# Mutating a nanobody against HlyU

The target is the transcriptional activator HlyU from a Phyllobacteriaceae bacterium.

Target sequence, possibly a single domain: MSFLKKLFGLGGAAAPADEPAAETRDYKGYVIAAAPLREGAQWRLAGSVSRETDKGRQEHRFIRADVFADRADAIRFAFMKGERLVDELGENVFL

Starting nanobody, numbered sequentially rather than by an antibody scheme: QVQLQESGGGLVQAGGSLRLSCAASGNTYSLLLMGWYRQAPGKEREFVAAISWNGRTGYADSVKGRFTISRDNAKNTVYLQMNSLKPEDTAVYYCASLTADYWGQGTQVTVSS

Co-folded model of the target and the binder:
């Protein structure tokens, strides 16, 4: 359950006060969020693809087993993953 | 960790059928959205079909009406039924966990005219 708490941000009180917020990017009508998870000295690739519709917000969360020493790398690959999901799947990302 | 193993590829005549299988293992998160991609020689890998844990499906336009993706969650297995095969369907087919971006080794499908 610690993993799920970190994914949803419920257990993350150990970070420094000035830790950067999750980053977002608009891409082809979708919002891609890069939200790496701190795991000790490393960062796990994680994020989401979302879209607002008349019927509410749709969201696909993704998380990979791979980790990075640099948070910036985890951010770059999270955006790349999100953009690839949009390019390949479009609306099927919300299945 | 995700492990994916494809089977069922082979040589088939145009108009024929094949069924691909993908035996998967991993945590529940990594198996939520599964799919098939394919790559022909000299081309970029392309999306074929996806299926969610609850059975919702989506297809590339090029295969709609001919291919059917399904899954058996008790066996952690995903299937791709390929009917009305064309020479243009010739490719290596990869099973993938789209949530975790894990890929199998691929299975060759060759459609002869």
């Amino acid at each position: 359950m610690s993993f799920l708490k970190k994914l949803f941000g419920l257990g993350g009180a150990a970070a420094p006060a000035d830790e950067p917020a999750a980053e977002t990017r608009d891409y082809k009508g979708y919002v891609i969020a890069a939200a790496p998870l701190r795991e000790g000295a490393q960062w796990r690739l994680a994020g989401s693809v979302s879209r607002e519709t008349d019927k509410g917000r749709q969201e696909h969360r993704f998380i990979r087993a791979d980790v990075f020493a640099d948070r910036a790398d985890a951010i770059r690959f999270a955006f790349m993953k999100g953009e690839r999901l949009v390019d390949e799947l479009g609306e099927n990302v919300f299945l | 960790q995700v492990q994916l193993q494809e089977s069922g590829g082979g040589l088939v005549q145009a108009g024929g059928s094949l069924r691909l299988s993908c035996a998967a293992s991993g945590n529940t998160y990594s198996l939520l959205l599964m799919g098939w991609y394919r790559q022909a020689p000299g081309k970029e890998r392309e999306f074929v079909a996806a299926i969610s844990w609850n059975g919702r499906t989506g297809y590339a336009d090029s295969v709609k009406g001919r291919f059917t993706i399904s899954r058996d969650n008790a066996k952690n297995t995903v299937y791709l039924q390929m009917n009305s095969l064309k020479p243009e369907d010739t490719a290596v087919y990869y099973c993938a966990s789209l949530t975790a971006d894990y890929w199998g080794q691929g299975t060759q499908v060759t459609v002869s005219s």

Every structure and binding outcome here is predicted, and none has been measured.

## 1. p.Tyr29Phe and p.Arg56Ile

Q: Binder Tyr29, in CDR1, rests against target Phe62 and Ile63 and hydrogen-bonds to the Ile63 backbone. Arg56, in CDR2, contacts target Leu95. What happens when both become more hydrophobic?

A: Predicted binding is reduced, so the starting nanobody remains the working design. The mutant cannot be placed reliably on the target, leaving no contacts to explain the loss.

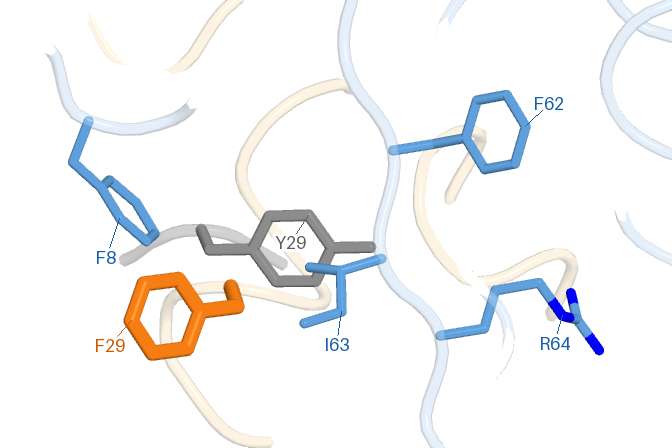
p.Tyr29Phe near target Phe62 and Ile63, with the old side chain gray, the new one orange and target residues blue. Here and below, any dashes link polar atoms that lie close in one sampled model; the text follows the consensus of the predictions, so the two can differ.

## 2. p.Tyr29Phe and p.Ala100Ser

Q: Binder Ala100, in CDR3, only grazes target Ile63 and Arg64. What if it gains a hydroxyl while Tyr29, beside target Phe62 and Ile63, loses one?

A: Computed binding goes up, and this becomes the working design. Phe29 contacts target Leu7, Arg61, Phe62 and Ile63, Ser100 stays peripheral, and binder Thr99 gains a backbone hydrogen bond with target Ile63. A closer fit along this target strand may be the reason, though neither mutation is tested alone.

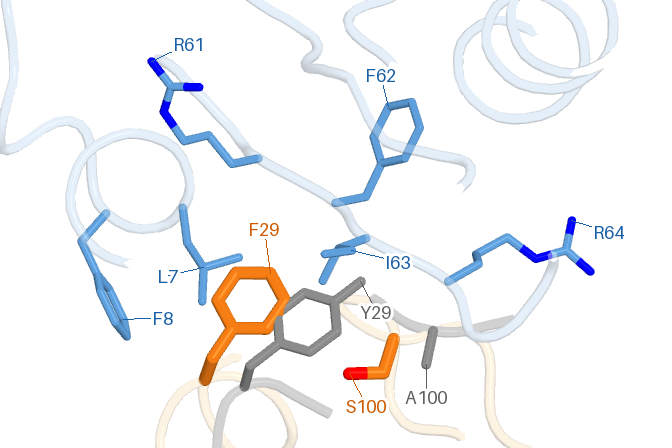
p.Tyr29Phe and p.Ala100Ser with target Leu7, Phe8 and Arg61 through Arg64.

## 3. p.Gly58Leu and p.Tyr102Leu

Q: The binder's Gly58, in CDR2, brushes target Asn92 and Leu95, and its Tyr102, in CDR3, brushes target Ala65. How does leucine fare at both?

A: The pair is predicted to be severely damaging and is dropped. No dependable pose emerges. Bulk in place of glycine might crowd the target, but either mutation could be responsible.

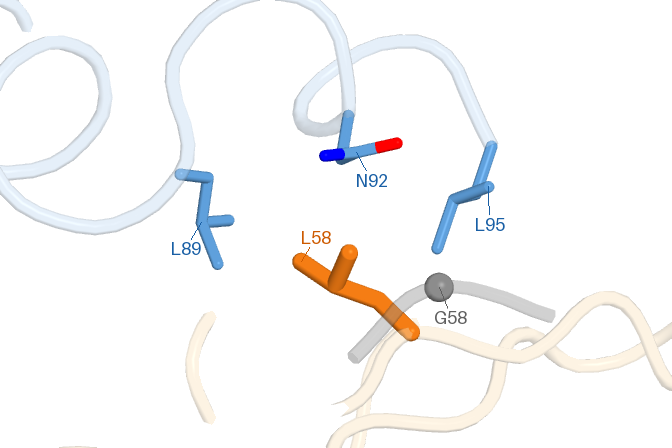
p.Gly58Leu with target Leu89, Asn92 and Leu95.

## 4. p.Asn54Glu, p.Arg56Asn and p.Leu98Ile

Q: In the binder's CDR2, Asn54 has no lasting contact and Arg56 lies against target Leu95. In CDR3, Leu98 meets target Leu89. What comes of changing all three?

A: Predicted binding is improved, and all three are carried forward. Glu54 stays free, Ile98 keeps the Leu89 contact, and Asn56 both touches Leu95 and hydrogen-bonds to its backbone. Binder Ser100 also bonds to the target Ile63 backbone. The added hydrogen bonds may help, but no single mutation can be credited.

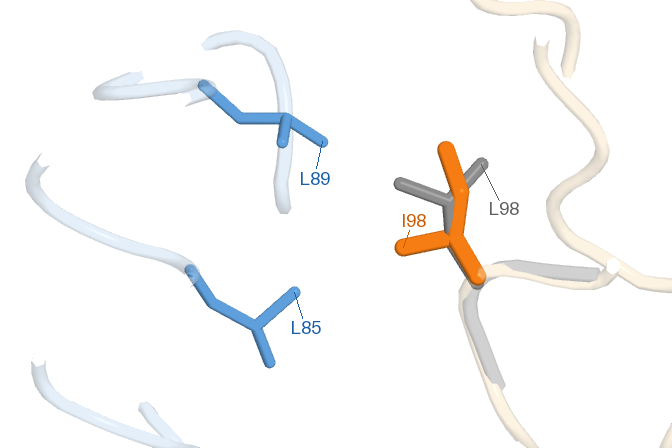
p.Leu98Ile with target Leu85 and Leu89.

## 5. p.Thr99Pro

Q: Binder Thr99, in CDR3, touches target His60 and pairs backbone to backbone with target Ile63. What does proline do here?

A: Computed binding goes up sharply, giving a new working design. The pose shifts, setting Pro99 against the target helix at Arg84 and Leu85. Binder Phe29 leaves target Phe8 and gains Arg44, Arg64 and Ala65. Proline restricts the backbone and lacks an amide hydrogen, so it may steady the loop in this different arrangement.

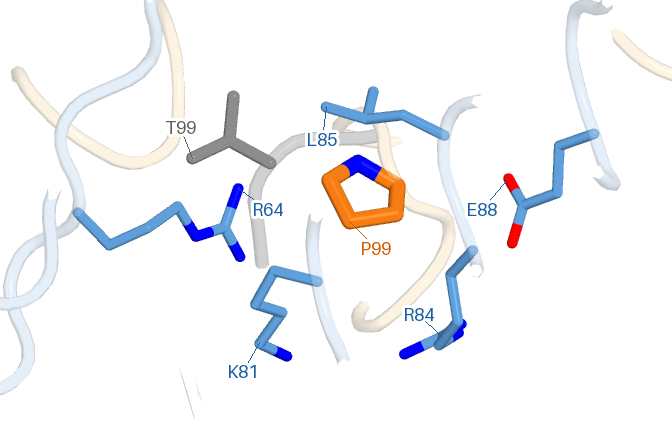
p.Thr99Pro with target Arg84 and Leu85, the old binder laid onto the new pose.

## 6. p.Thr28Ile, p.Ile98Tyr and p.Pro99Phe

Q: Binder Thr28, in CDR1, contacts target Phe3. Ile98 meets target Leu89, and Pro99 meets target Arg84 and Leu85. How do larger side chains fare?

A: Predicted binding is greatly reduced, and the working design stands. In a shifted pose, Ile28 touches target Phe8, Tyr98 keeps Leu89, and Phe99 moves to target Leu10, His60 and Arg61. The two aromatic rings may be too large to fit against the helix together.

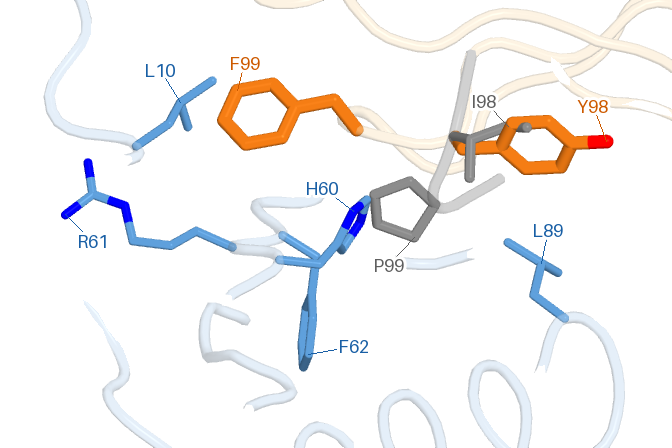
p.Pro99Phe and p.Ile98Tyr with target Leu10, His60, Arg61 and Leu89, the old binder laid onto the new pose.

## 7. p.Phe29Ser and p.Glu54Asp

Q: Binder Phe29 sits among target Leu7, Arg44, Ile63, Arg64 and Ala65, while Glu54 now reaches target Leu4. What if both shrink?

A: Computed binding goes down steeply, so neither is kept. Neither new residue holds a contact, the pose moves, and binder Tyr37 loses its hydrogen bond to target Glu88. Losing the ring's broad packing is a likely cause, although Asp54 may contribute.

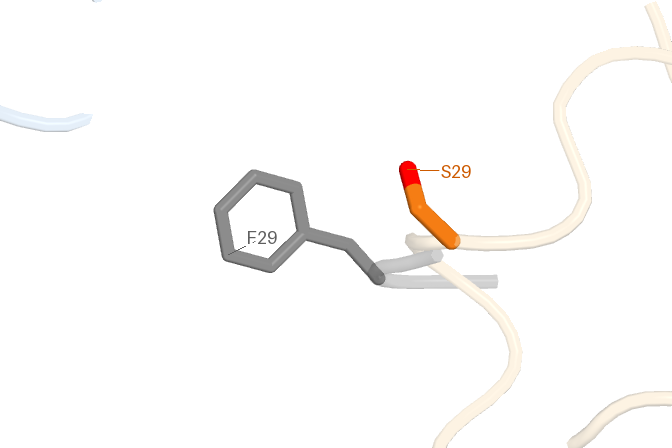
p.Phe29Ser, with the old binder laid onto the new pose and no target residue drawn.

## 8. p.Leu33Phe and p.Tyr59Ser

Q: Binder Leu33, in CDR1, contacts target Leu95, and the backbone of Tyr59, in CDR2, hydrogen-bonds to target Asn92. What follows from adding one ring and removing another?

A: This mutant is predicted to be damaging and is set aside. Phe33 reaches target His60, Leu85, Leu89 and Leu95, but Ser59 only skims Asn92. The extra packing may not repay the lost hydrogen bond, or may itself be crowded.

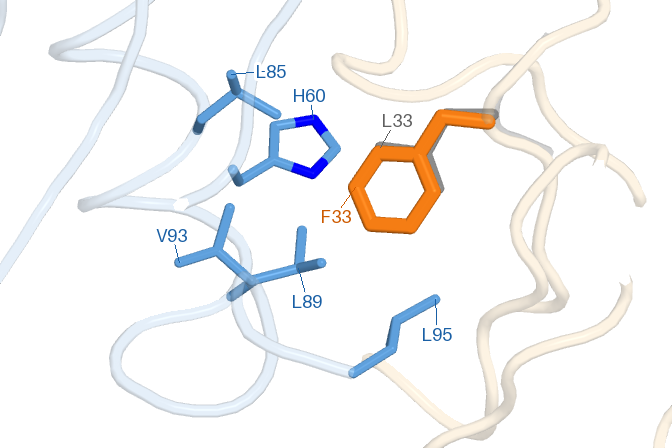
p.Leu33Phe with target His60, Leu85, Leu89 and Leu95.

## 9. p.Phe29Gln

Q: How does glutamine compare with binder Phe29 against target Leu7, Arg44 and Ile63 through Ala65?

A: Predicted binding is much reduced, and Phe29 stays. Gln29 finds no stable partner, and in the altered pose binder Pro99 leaves target Arg84. This single mutation suggests that a flexible polar chain cannot replace the ring as an anchor.

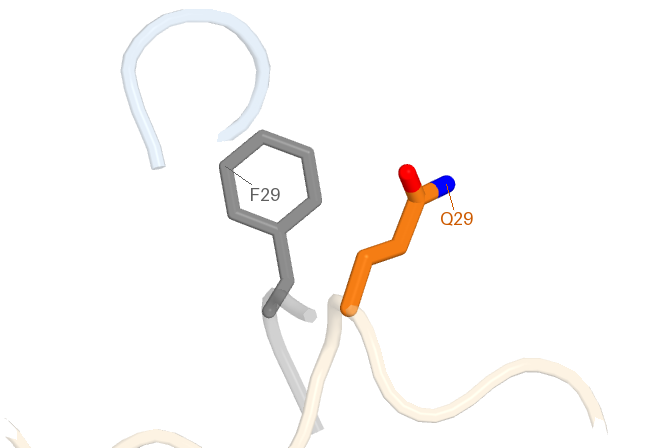
p.Phe29Gln, with the old binder laid onto the new pose and no target residue drawn.

## 10. p.Phe29Tyr

Q: With binder Phe29 on that same target patch, what does restoring the original tyrosine do?

A: The mutation is predicted to be tolerated, with about equal binding, and the working design keeps Phe29. Tyr29 holds target Arg44, Ile63, Arg64 and Ala65, though not Leu7. In this pose, the ring seems to matter more than the hydroxyl.

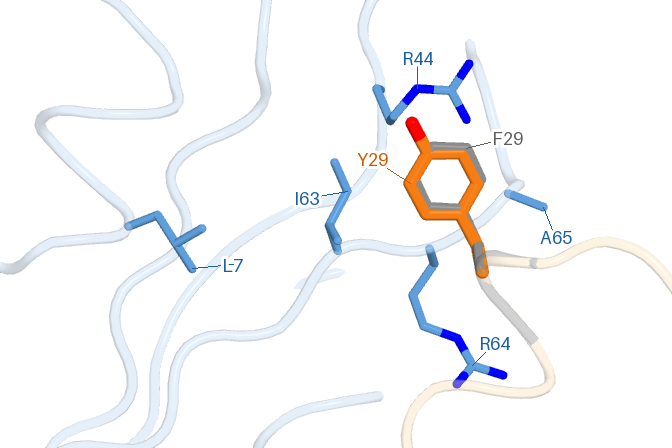
p.Phe29Tyr with target Leu7, Arg44 and Ile63 through Ala65.

## 11. p.Asn56Phe

Q: Binder Asn56 lies against target Leu95. What happens with an aromatic side chain there?

A: Computed binding goes down, so Asn56 is retained. Phe56 contacts the same leucine and gains no other partner, perhaps leaving much of its hydrophobic ring exposed.

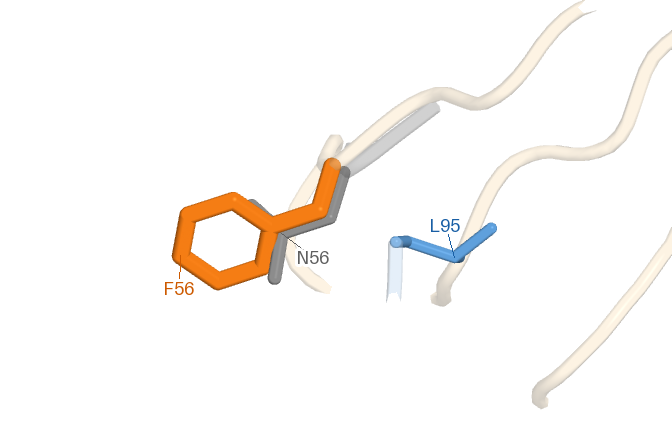
p.Asn56Phe with target Leu95.

## 12. p.Asp101Trp

Q: Binder Asp101, in CDR3, forms salt bridges with target Arg64, Lys81 and Arg84. What is the effect of trading charge for surface area?

A: The trade is predicted to be highly damaging and is not adopted. The pose changes, and Trp101 lies against those residues and target Leu85, with a hydrogen bond from its backbone to Arg64. Packing apparently cannot make up for the negative charge at this basic patch.

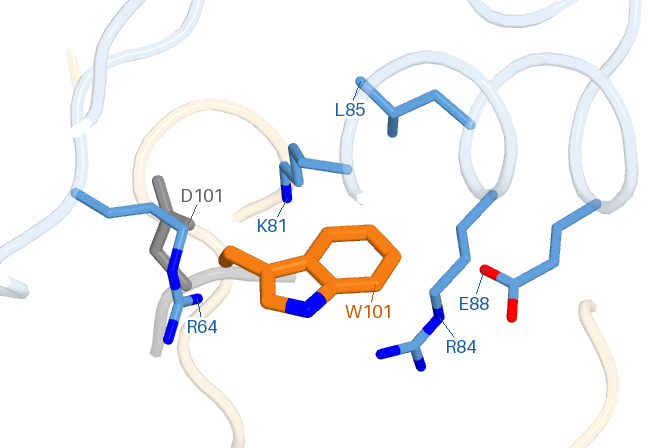
p.Asp101Trp with target Arg64, Lys81, Arg84 and Leu85, the old binder laid onto the new pose.

## 13. p.Asn27Ser

Q: Binder Asn27, in CDR1, makes glancing contact with target Ala65. What does a smaller polar residue do?

A: Predicted binding is essentially unchanged, and Asn27 stays. Ser27 touches Ala65 just as lightly, suggesting that neither side chain contributes much.

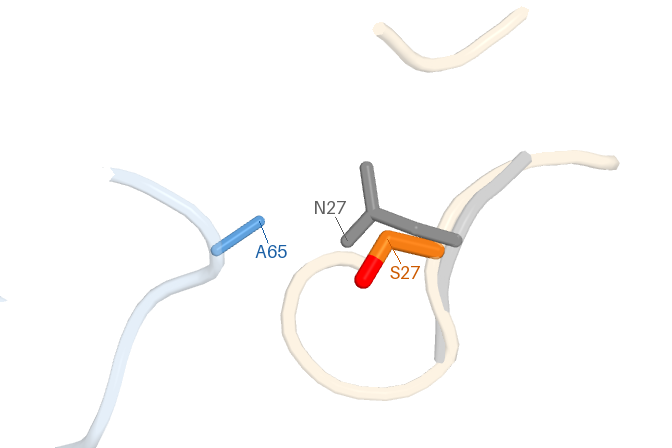
p.Asn27Ser with target Ala65.

## 14. p.Pro99Ser

Q: Binder Pro99 rests on target Arg84 and Leu85. How does serine compare?

A: Computed binding goes down, and the working design is kept. The binder shifts, and Ser99 pairs with the target Ile63 backbone as threonine did. That bond alone seems not to compensate for proline's packing on the helix.

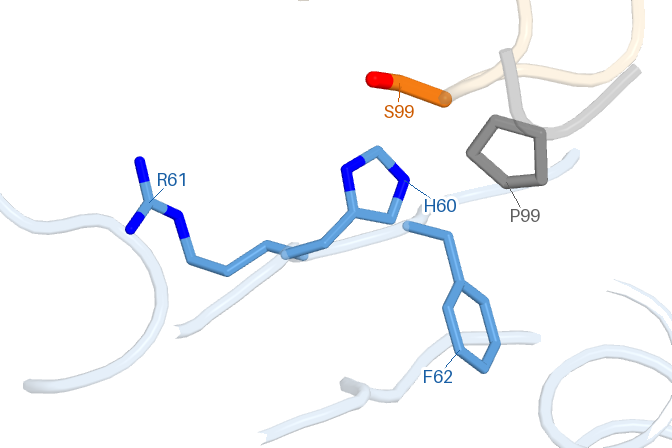
p.Pro99Ser with target His60, Arg61 and Phe62, the old binder laid onto the new pose.

## 15. p.Pro99Lys

Q: What if a long, positive side chain replaces binder Pro99 beside target Arg84 and Leu85?

A: Lysine is predicted to be advantageous and enters the working design. The pose shifts: Lys99 pairs backbone to backbone with target Ile63, and its side chain hydrogen-bonds to the target Arg61 backbone. Binder Phe29 regains target Arg61 and Phe62, while Tyr37 gains target Leu89. Lysine's reach and charged amine, which suits a backbone carbonyl, may supply what serine could not.

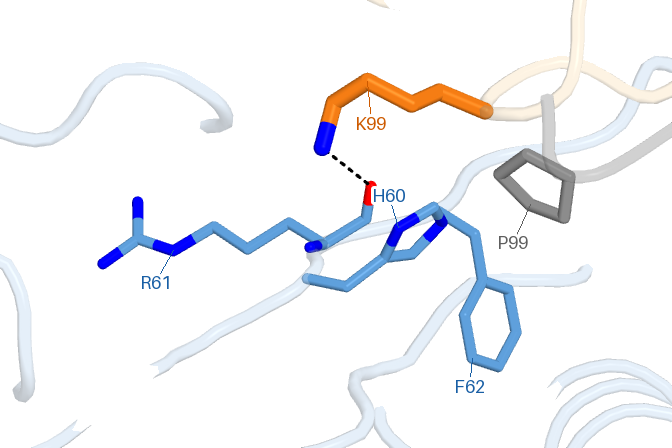
p.Pro99Lys with target His60, Arg61 and Phe62, the old binder laid onto the new pose.

## 16. p.Leu32Ser, p.Asn56Arg and p.Lys99Gln

Q: Binder Leu32, in CDR1, grazes target Phe8, Asn56 now grazes target Leu95, and Lys99 bonds to target Arg61 and Ile63. How does this triple mutant fare?

A: Predicted binding is reduced, and none of the three is kept. Ser32 has no lasting contact, Arg56 touches Leu95 and bonds to its backbone, and Gln99 keeps both strand bonds while touching target His60. These contacts do not readily explain the loss.

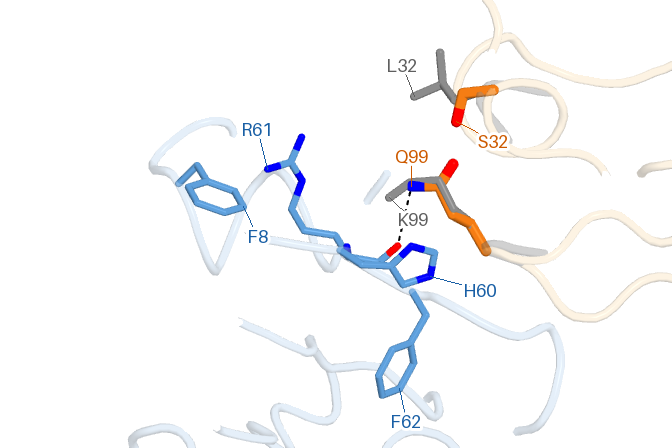
p.Lys99Gln and p.Leu32Ser with target Phe8, His60, Arg61 and Phe62.

## 17. p.Gly58Asn, p.Ser100Val and p.Asp101Tyr

Q: Binder Gly58 skims target Asn92 and Leu95, Ser100 skims target Ile63 and Arg64, and Asp101 forms salt bridges with target Arg64 and Lys81. What if all three grow?

A: Computed binding goes down a long way, and the mutant is discarded. Its placement is too uncertain to read. Loss of the charge is a plausible cause, as with tryptophan at 101, but the other mutations may share the blame.

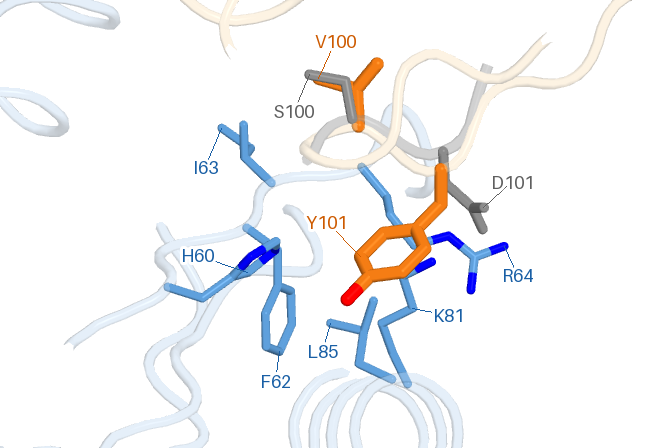
p.Asp101Tyr and p.Ser100Val with target Ile63, Arg64 and Lys81, the mutant laid onto the earlier design's pose.

## 18. p.Glu54Asn and p.Lys99Ser

Q: Binder Glu54 has no regular partner in this pose, while Lys99 bonds to target Arg61 and Ile63. What do shorter, neutral residues do?

A: Together they are predicted to be very damaging, so the working design stands. Asn54 remains free, and Ser99 keeps only the Ile63 bond. Binder Tyr37 and Phe47 lose target Leu89 and Asn92, respectively. Removing lysine probably matters, since serine alone at 99 already fared worse.

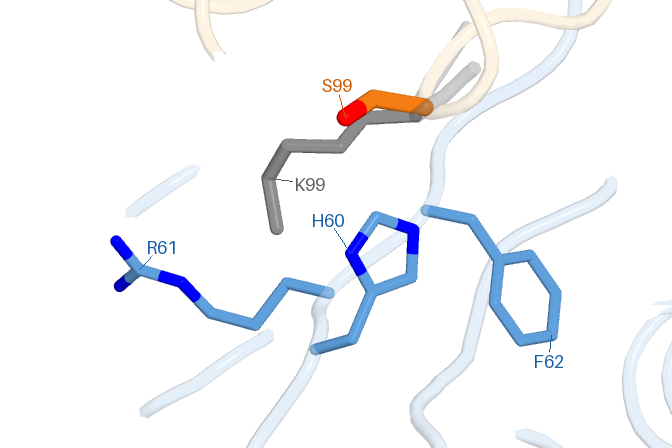
p.Lys99Ser with target His60, Arg61 and Phe62.

## 19. p.Asn56Arg and p.Lys99Glu

Q: Binder Asn56 lightly touches target Leu95, and Lys99 bonds to target Arg61 and Ile63. What follows from restoring arginine at 56 and reversing the charge at 99?

A: Predicted binding is heavily reduced, and both are dropped. Arg56 again contacts Leu95 and bonds to its backbone. Glu99 touches target Phe62 but loses both strand bonds, and binder Phe29 leaves target Arg61 through Ile63. A carboxylate cannot donate a hydrogen bond to a backbone carbonyl, which may help loosen this region.

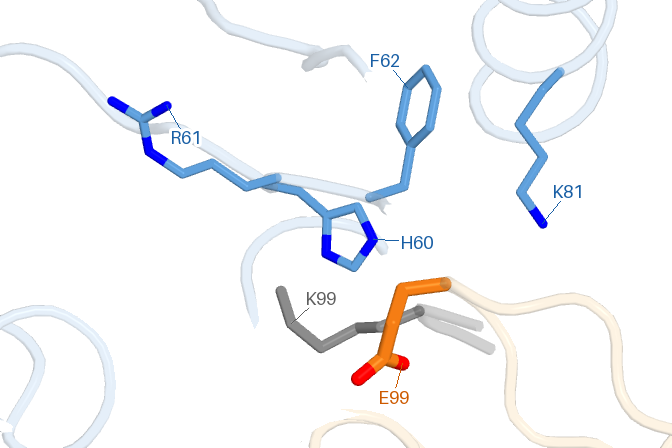
p.Lys99Glu with target His60, Arg61, Phe62 and Lys81.

## What the predictions favor

The best design is mutant 15, with predicted binding greatly improved over the start. It carries p.Tyr29Phe, p.Asn54Glu, p.Arg56Asn, p.Leu98Ile, p.Thr99Lys and p.Ala100Ser.

Final sequence: QVQLQESGGGLVQAGGSLRLSCAASGNTFSLLLMGWYRQAPGKEREFVAAISWEGNTGYADSVKGRFTISRDNAKNTVYLQMNSLKPEDTAVYYCASIKSDYWGQGTQVTVSS

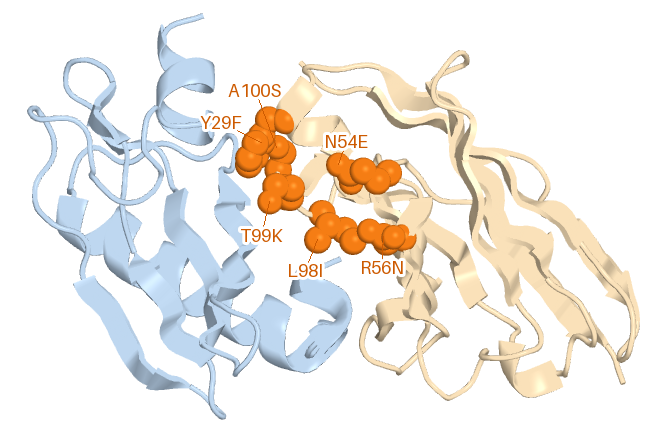
The whole final complex, with the target pale blue, the binder pale orange and side chains that differ from the start as orange spheres.

The predictions favor three main binder anchors. Position 29 suits an aromatic ring, packed against the target's Arg61 to Ile63 strand and its Leu7 and Phe8. Position 99 does best with lysine, hydrogen-bonded to that strand, with proline a runner-up in another pose. Position 101 suits aspartate, facing target Arg64 and Lys81.

Around these, binder Ile98 and framework Tyr37 and Phe47 cover target Leu89, framework Arg45 forms a salt bridge with target Glu88, and binder Leu33 and Ser52 meet target Leu95.

On the binder, the predictions argue against non-aromatic polar residues at 29, serine or glutamate at 99, and aromatics at 56 or 101. Keeping Gly58 also looks prudent, although it was only ever changed alongside other residues.